Edits to an antibody Fv against a CoA-binding protein

The chemical problem at this site is how to grip a largely helical surface where short alanines and nonpolar leucines lie among charged and polar side chains. Alanines offer little to wrap around, and a polar group covered without a partner loses its water for no return. The target is a CoA-binding protein from the Nitrospinae/Tectomicrobia group, and the sequence shown may be one domain of it. All structures and binding changes described here come from computation, and none is an experimental observation.

Target sequence: MNPSERRLAEILANARTIAVVGLSDDPGRASHRIAAYLQAAGYRILPVNPEVPEALGEKSFRSLEEIAGPVDIVDVFRRPALIPPVAEDFLRMKARPPVFWMQKGIAHPESARRLEAAGAEVVQDLCIKTAHRLLLAGQPSG

Starting Fv: VH: QVQLQQSGAELVKPGASVKISCKASGYTFTSYDMNWVKQRPGKGLEWIGQIYPGNGDTNYNGKFKGKATLTADKSSSTAYMQFSSLTSEDSAVYFCARNLGPWHKALGYWGQGTTLTVSS VL: DIQMTQTTSSLSASLGDRVSISCRASQDLVVLLNWYQQKPDGTVKLLIHYIKNLASGVPSRFSGSGFGTDYSLTITNLEQEDIATYFCQQTRKYPFTFGAGTKLEIK

Residues are numbered sequentially along each chain, not by an antibody scheme. Binder residues are marked VH or VL, and the template is the best design so far, on which each variant is built.

In the starting complex, VL D28 forms a salt bridge with target R6, while VL V30 and the framework residue VL F67 pack against the same arginine. VL V31 lies on target A9, E10 and A13, VL L32 on target L136, and VL Y50 across target A13 and L136. VL N53 hydrogen-bonds to target N14. VH W103 rests on target Y37 and A137, and VH N59 hydrogen-bonds to target S141.

1. The edit is V to I at VL position 30, in CDR-L1. Predicted binding by this variant resembles that of the template. Isoleucine packs against target R6 just as valine does. Both are branched, nonpolar side chains suited to the hydrocarbon stem of an arginine, and the extra carbon apparently adds nothing useful. The template is unchanged.

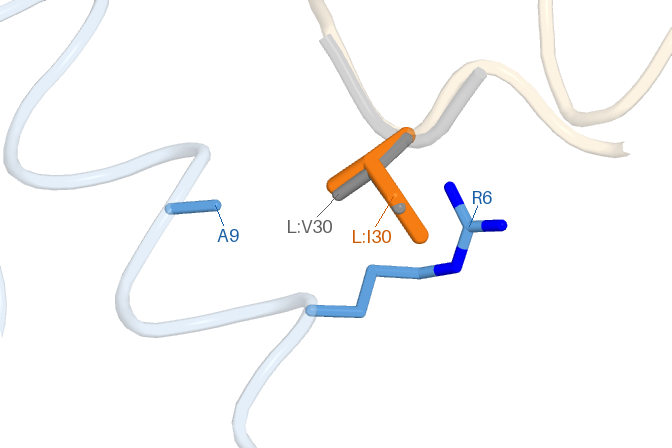
V to I at VL position 30 is shown near target R6 and A9, with the old side chain gray, the new one orange and target residues blue. Dashes in these pictures mark polar contacts in a single prediction; a bond that most other predictions lack is treated as absent in the text.

2. If the binder undergoes P to S at VH position 102, V to K at VL position 30 and L to R at VL position 32, its complex with the target is predicted to form far less readily. In the template, VH P102 grazes target A40, VL V30 packs against target R6, and VL L32 covers target L136. The variant has no reliable placement, so its contacts are unknown. Positive charges beside an arginine and against a leucine are plausible liabilities, although no edit is tested alone. None is kept.

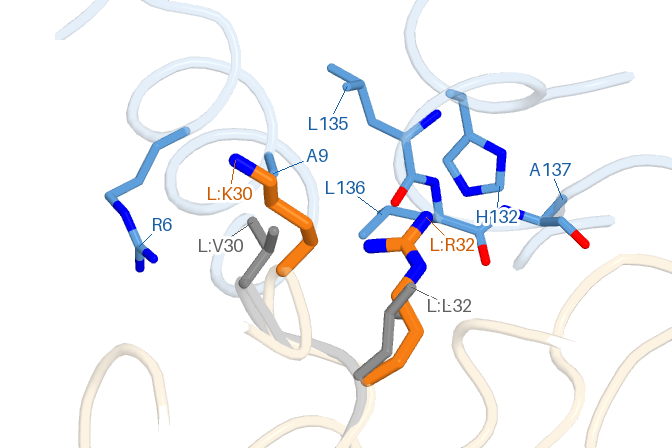
L to R at VL position 32 and V to K at VL position 30 are shown near target R6 and L136, with the variant laid onto the earlier design's pose.

3. The edit N to Q at VH position 59, in CDR-H2, is predicted to spare affinity for the target. Asparagine hydrogen-bonds to target S141, whereas the longer glutamine makes no lasting contact. The bond therefore seems to be worth little, perhaps because S141 lies at the end of the modelled chain, where water could serve it equally well. The template keeps its asparagine.

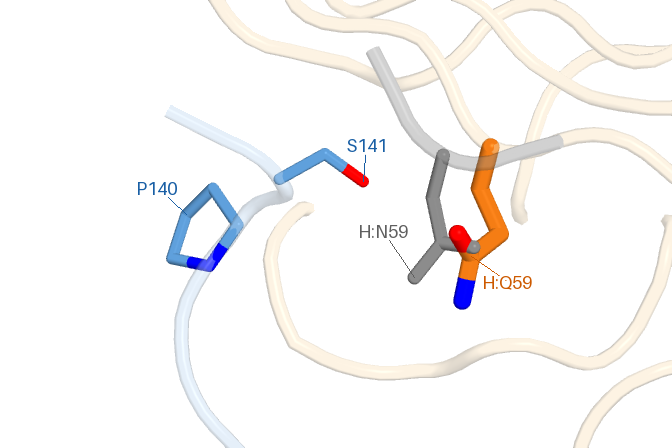
N to Q at VH position 59 is shown near target P140 and S141.

4. This variant combines D to E at VL position 28, Y to A at VL position 50 and Y to F at VL position 94. Its predicted binding trails far behind that of the template. The original residues supply, respectively, the salt bridge to target R6, packing on target A13 and L136, and a light touch on target Q139 and S141. No dependable complex emerges for the variant. Removing the ring at VL position 50 is the most drastic chemical change, but the longer acid or the missing hydroxyl could also contribute. The edits are dropped.

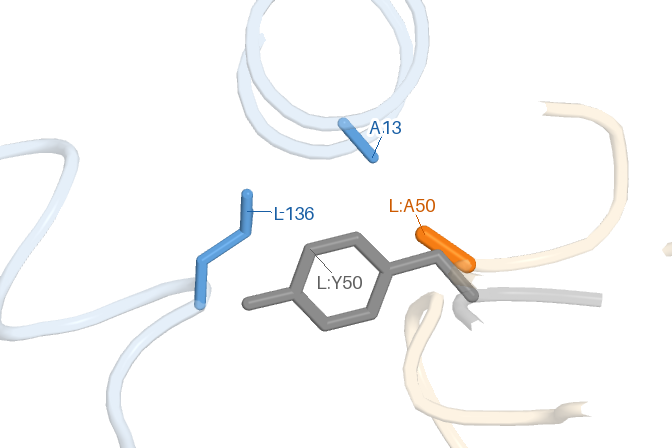
Y to A at VL position 50 is shown near target A13 and L136.

5. With P to I at VH position 102, K to P at VH position 105 and Y to L at VL position 94, the complex is expected to form less readily. VH I102 loses the proline's marginal contact with target A40, and VH P105 brushes target L136 and A137, where the lysine brushes only A137. VL L94 packs against target Q139, which the tyrosine only grazes. Elsewhere, VH Y52 settles on target S141 and G142, while VL N53 loses its hydrogen bond to target N14. Packing on the target's tail may be poor compensation for that bond, and the new proline may constrain CDR-H3, but these effects cannot be separated. The template stands.

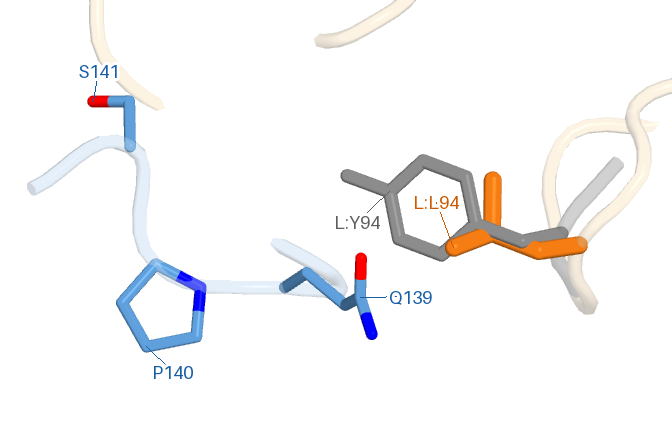
Y to L at VL position 94 is shown near target Q139, P140 and S141.

6. The edit Y to R at VL position 50, in CDR-L2, severely compromises predicted affinity. Arginine still packs on target A13 and L136 and even adds a hydrogen bond to the backbone of L136, so the contacts alone do not explain the loss. A likely reason is that a flexible, charged side chain is costly to hold against a nonpolar patch that the rigid, neutral tyrosine ring fits well. Tyrosine is retained.

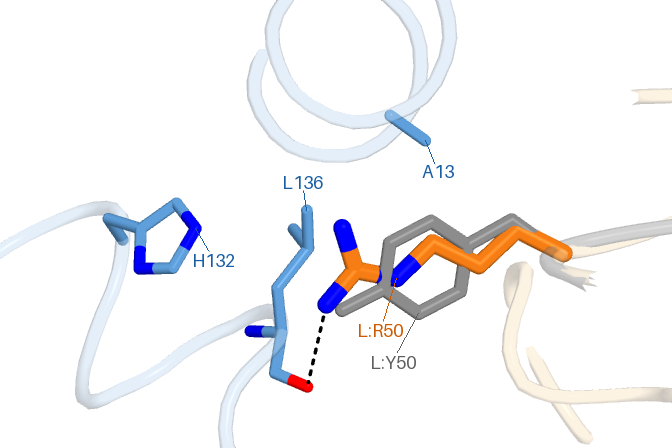
Y to R at VL position 50 is shown near target A13, H132 and L136.

7. The edits are D to I at position 28, L to F at position 32 and Y to I at position 50, all in VL. Computed binding falls far short of the template's, and the variant cannot be positioned with confidence. The acid that pairs with target R6 is gone, and both side chains that cover target L136 change shape. All the replacements are hydrophobic, which suggests that nonpolar character alone is not enough, although the share of each edit is unknown. None is carried forward.

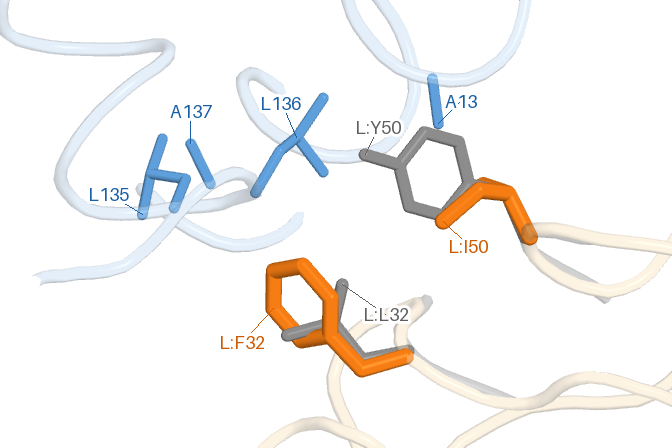
L to F at VL position 32 and Y to I at VL position 50 are shown near target A13 and L136, with the variant laid onto the earlier design's pose.

8. If the binder undergoes D to V at VL position 28, the complex is predicted to form much less readily. Valine can neither balance the charge of target R6 nor accept hydrogen bonds from it through its side chain. This one edit leaves the Fv without a well-defined placement, which suggests that the aspartate's salt bridge helps to anchor the whole interface. The template is unchanged.

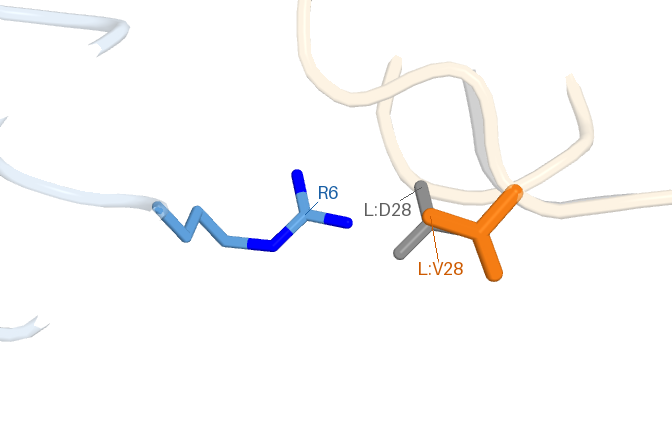
D to V at VL position 28 is shown near target R6, with the variant laid onto the earlier design's pose.

9. Together, N to Q at VH position 59, V to T at VL position 30 and K to H at VL position 52 sharply compromise predicted affinity. In the template, these positions bond to target S141, pack against target R6 and skim target N14, respectively. The variant's placement is too uncertain to assign contacts. Because the glutamine alone is neutral in variant 3, suspicion falls on the VL edits: threonine puts a hydroxyl into a nonpolar contact, and histidine shortens the side chain and largely removes its charge. The set is discarded.

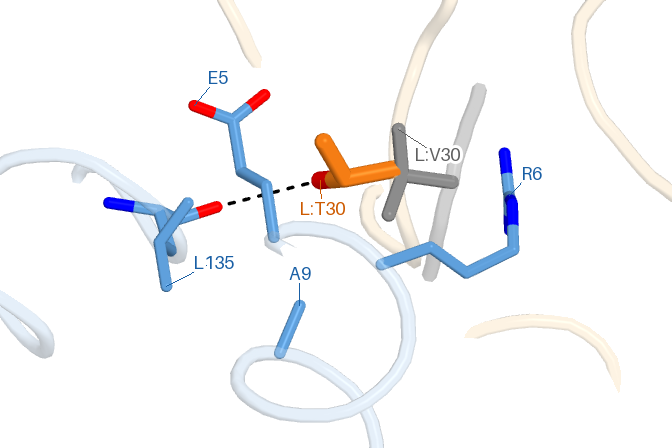
V to T at VL position 30 is shown near target E5, R6, A9 and L135.

10. This variant pairs Y to V at VH position 52 with Y to L at VL position 94. Its predicted binding surpasses that of the template. VH V52 just reaches target G142, where the tyrosine has no persistent contact, and VL L94 gives up the tyrosine's slight contact with target Q139 and S141. These small shifts do not account for the gain. Removing bulky rings near the target's tail may let the Fv seat more easily, but the leucine also appears in the weaker variant 5, and neither edit is isolated. Both enter the template.

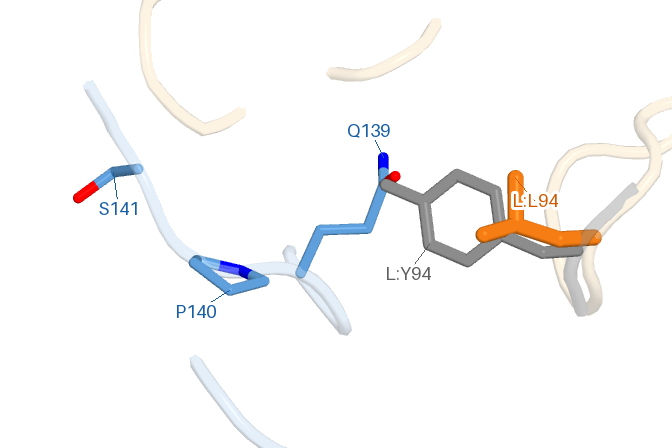
Y to L at VL position 94 is shown near target Q139, P140 and S141.

11. With Y to W at VL position 50 and N to V at VL position 53, the complex is expected to form far less readily. Tryptophan preserves the packing on target A13 and L136. In the current template, VL N53 hydrogen-bonds to target N14 and to the backbone of target A13, whereas valine merely grazes target A13 and R16. Leaving those polar groups without their partner is a plausible cause, though the larger ring may also fit poorly. Neither edit is kept.

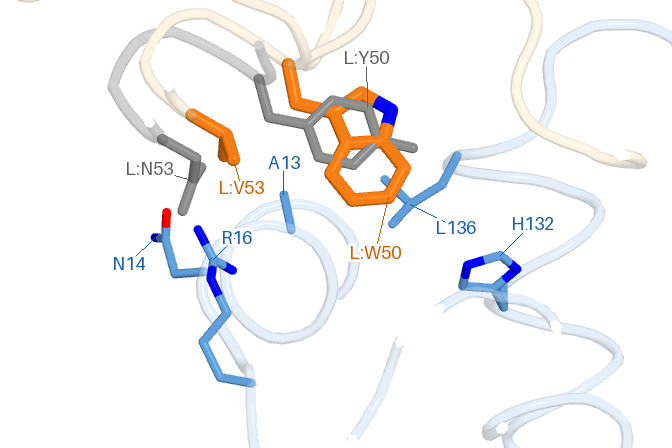
Y to W at VL position 50 and N to V at VL position 53 are shown near target A13, N14, R16 and L136.

12. The combination of P to I at VH position 102, W to H at VH position 103 and F to W at VL position 96 boosts predicted affinity. VH W103 packs on target Y37, A41 and A137, while the smaller histidine keeps Y37 and A41 and exchanges A137 for A40. VH I102 touches target A40 as lightly as the proline does, and neither residue at VL position 96 contacts the target consistently. VL N53 loses its bond to the backbone of target A13. CDR-H3 may sit better against the helix bearing Y37, but no edit can be credited individually. All three are carried forward.

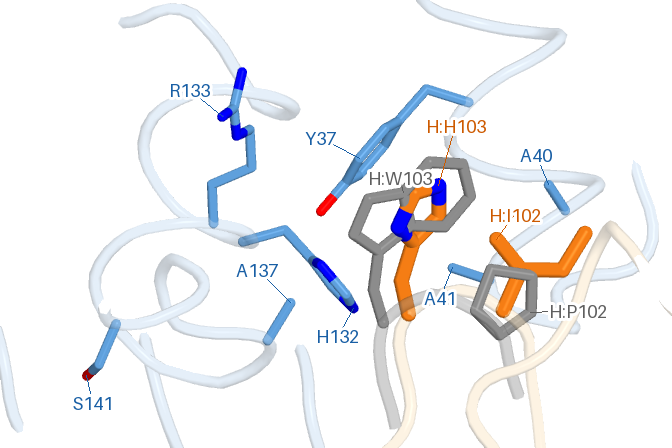
W to H at VH position 103 and P to I at VH position 102 are shown near target Y37, A40, A41 and A137.

13. The edit is G to A at VH position 101, in CDR-H3. Predicted binding by this variant exceeds that of the template. Glycine makes no stable contact, whereas the alanine methyl group packs on target A41. The backbones of VH I102 and VH H103 now hydrogen-bond to the backbone of target A40, and VL N53 regains its bond to the backbone of target A13. Alanine is less flexible than glycine, so it probably steadies the loop in a shape that allows this pairing as well as filling a small gap. The variant becomes the template.

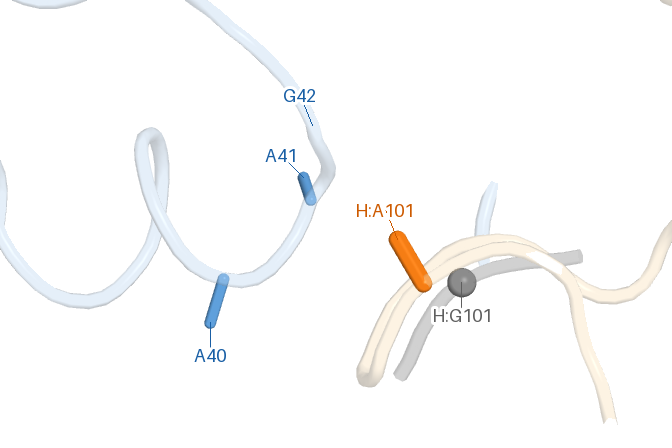
G to A at VH position 101 is shown near target A40, A41 and G42.

14. If the binder undergoes D to N at VL position 28, its complex is predicted to form less readily. Asparagine has nearly the shape of aspartate but no charge, and the salt bridge to target R6 gives way to no lasting contact. New packing of VL V31 on target L136, and backbone hydrogen bonds from VL R92 and VL L94 to target Q139, do not make up the difference. Taken with variant 8, this points to the negative charge as the useful property. Aspartate stays.

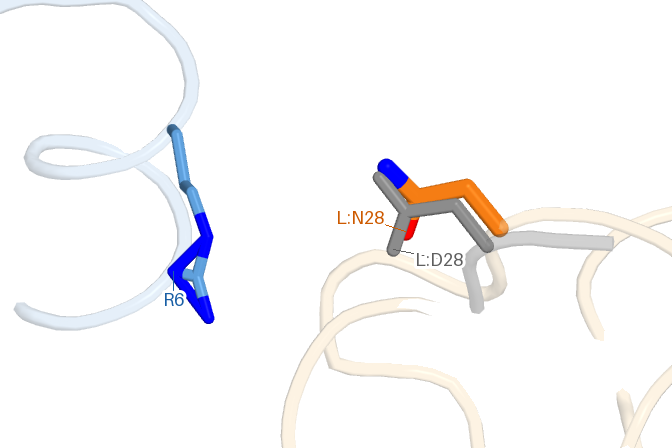
D to N at VL position 28 is shown near target R6.

15. Combining V to I at VH position 52 with Y to G at VL position 50 compromises predicted affinity. Neither residue at VH position 52 holds a contact with the target. Glycine forfeits the tyrosine's packing on target A13 and L136 and only skims target N14. The backbones of VL R92 and VL L94 again bond to target Q139, and again without a net benefit. The uncovered nonpolar patch is the likelier cause, although the edits are not separated. The template is unchanged.

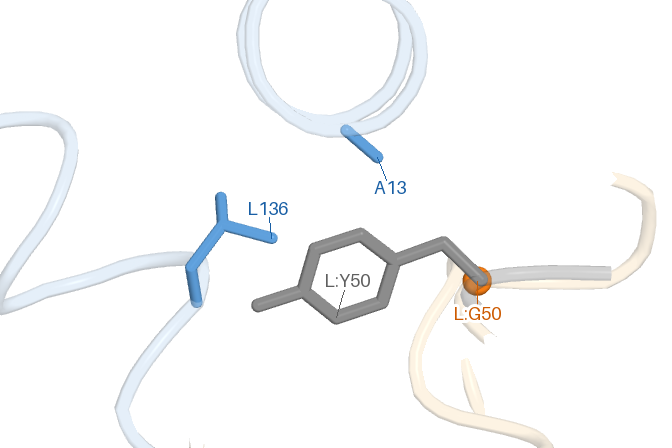
Y to G at VL position 50 is shown near target A13 and L136.

16. The edits are K to M at VL position 52 and N to D at VL position 53. Predicted binding lags far behind that of the template, and no trustworthy complex is obtained. In the template, VL K52 lightly touches target N14, and VL N53 bonds to target N14 and the backbone of target A13. Aspartate lacks the amide's hydrogen-bond donor and could be repelled by a backbone carbonyl, while methionine removes a neighbouring positive charge. Either change may matter, and neither is kept.

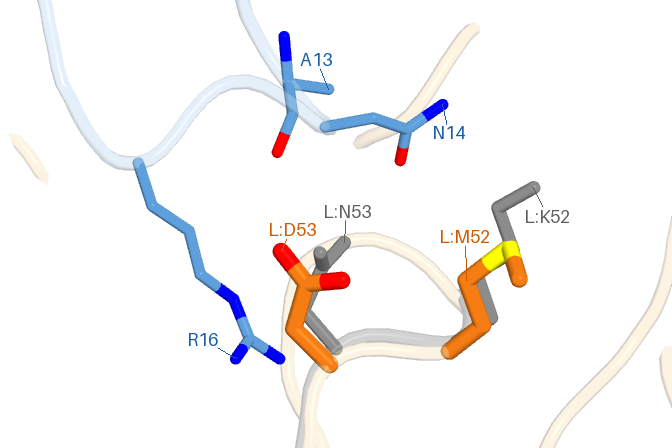
N to D at VL position 53 and K to M at VL position 52 are shown near target A13, N14 and R16, with the variant laid onto the earlier design's pose.

The best design overall is variant 13. It differs from the start by Y to V at position 52, G to A at position 101, P to I at position 102 and W to H at position 103 in VH, and by Y to L at position 94 and F to W at position 96 in VL. It is predicted to bind far better than the starting Fv, and its interface is modelled with confidence.

Final Fv: VH: QVQLQQSGAELVKPGASVKISCKASGYTFTSYDMNWVKQRPGKGLEWIGQIVPGNGDTNYNGKFKGKATLTADKSSSTAYMQFSSLTSEDSAVYFCARNLAIHHKALGYWGQGTTLTVSS VL: DIQMTQTTSSLSASLGDRVSISCRASQDLVVLLNWYQQKPDGTVKLLIHYIKNLASGVPSRFSGSGFGTDYSLTITNLEQEDIATYFCQQTRKLPWTFGAGTKLEIK

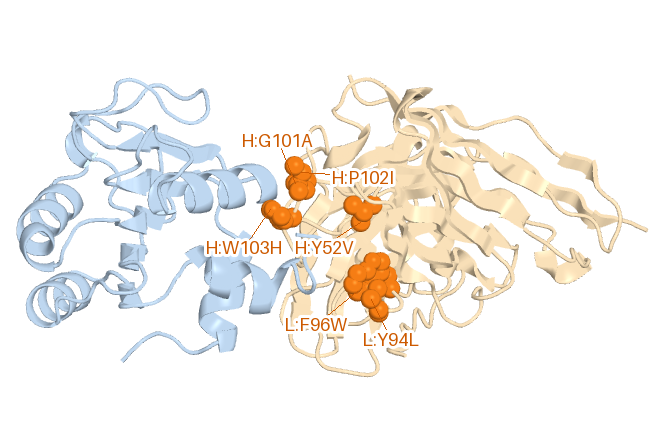
The whole final complex is shown with the target pale blue, the binder pale orange and the side chains that differ from the start as orange spheres.

The predictions favor a binder that preserves the original VL contacts with the target's helices. Target R6 calls for a negative charge, supplied by VL D28, with nonpolar packing from valine or isoleucine at VL position 30 and from VL F67. The surface formed by target A9, E10, A13 and L136 is served by VL V31, VL L32 and the neutral ring of VL Y50, and every variant that replaces this tyrosine is predicted to bind more weakly. Target N14 and the backbone of target A13 appear to suit the amide of VL N53, though it is never edited alone.

In VH, the predictions favor a CDR-H3 that lies close to target Y37, A40 and A41. Alanine at position 101 has the clearest support, in a loop where isoleucine at position 102 and histidine at position 103 add packing and backbone hydrogen bonds. VH V52, VL L94 and VL W96 belong to improved combinations, but their separate roles are unresolved. The predictions argue against neutralizing the partner of target R6, placing charge on the patch around target A13 and L136, or trading contacts with the helices for contacts with the target's tail from Q139 onward.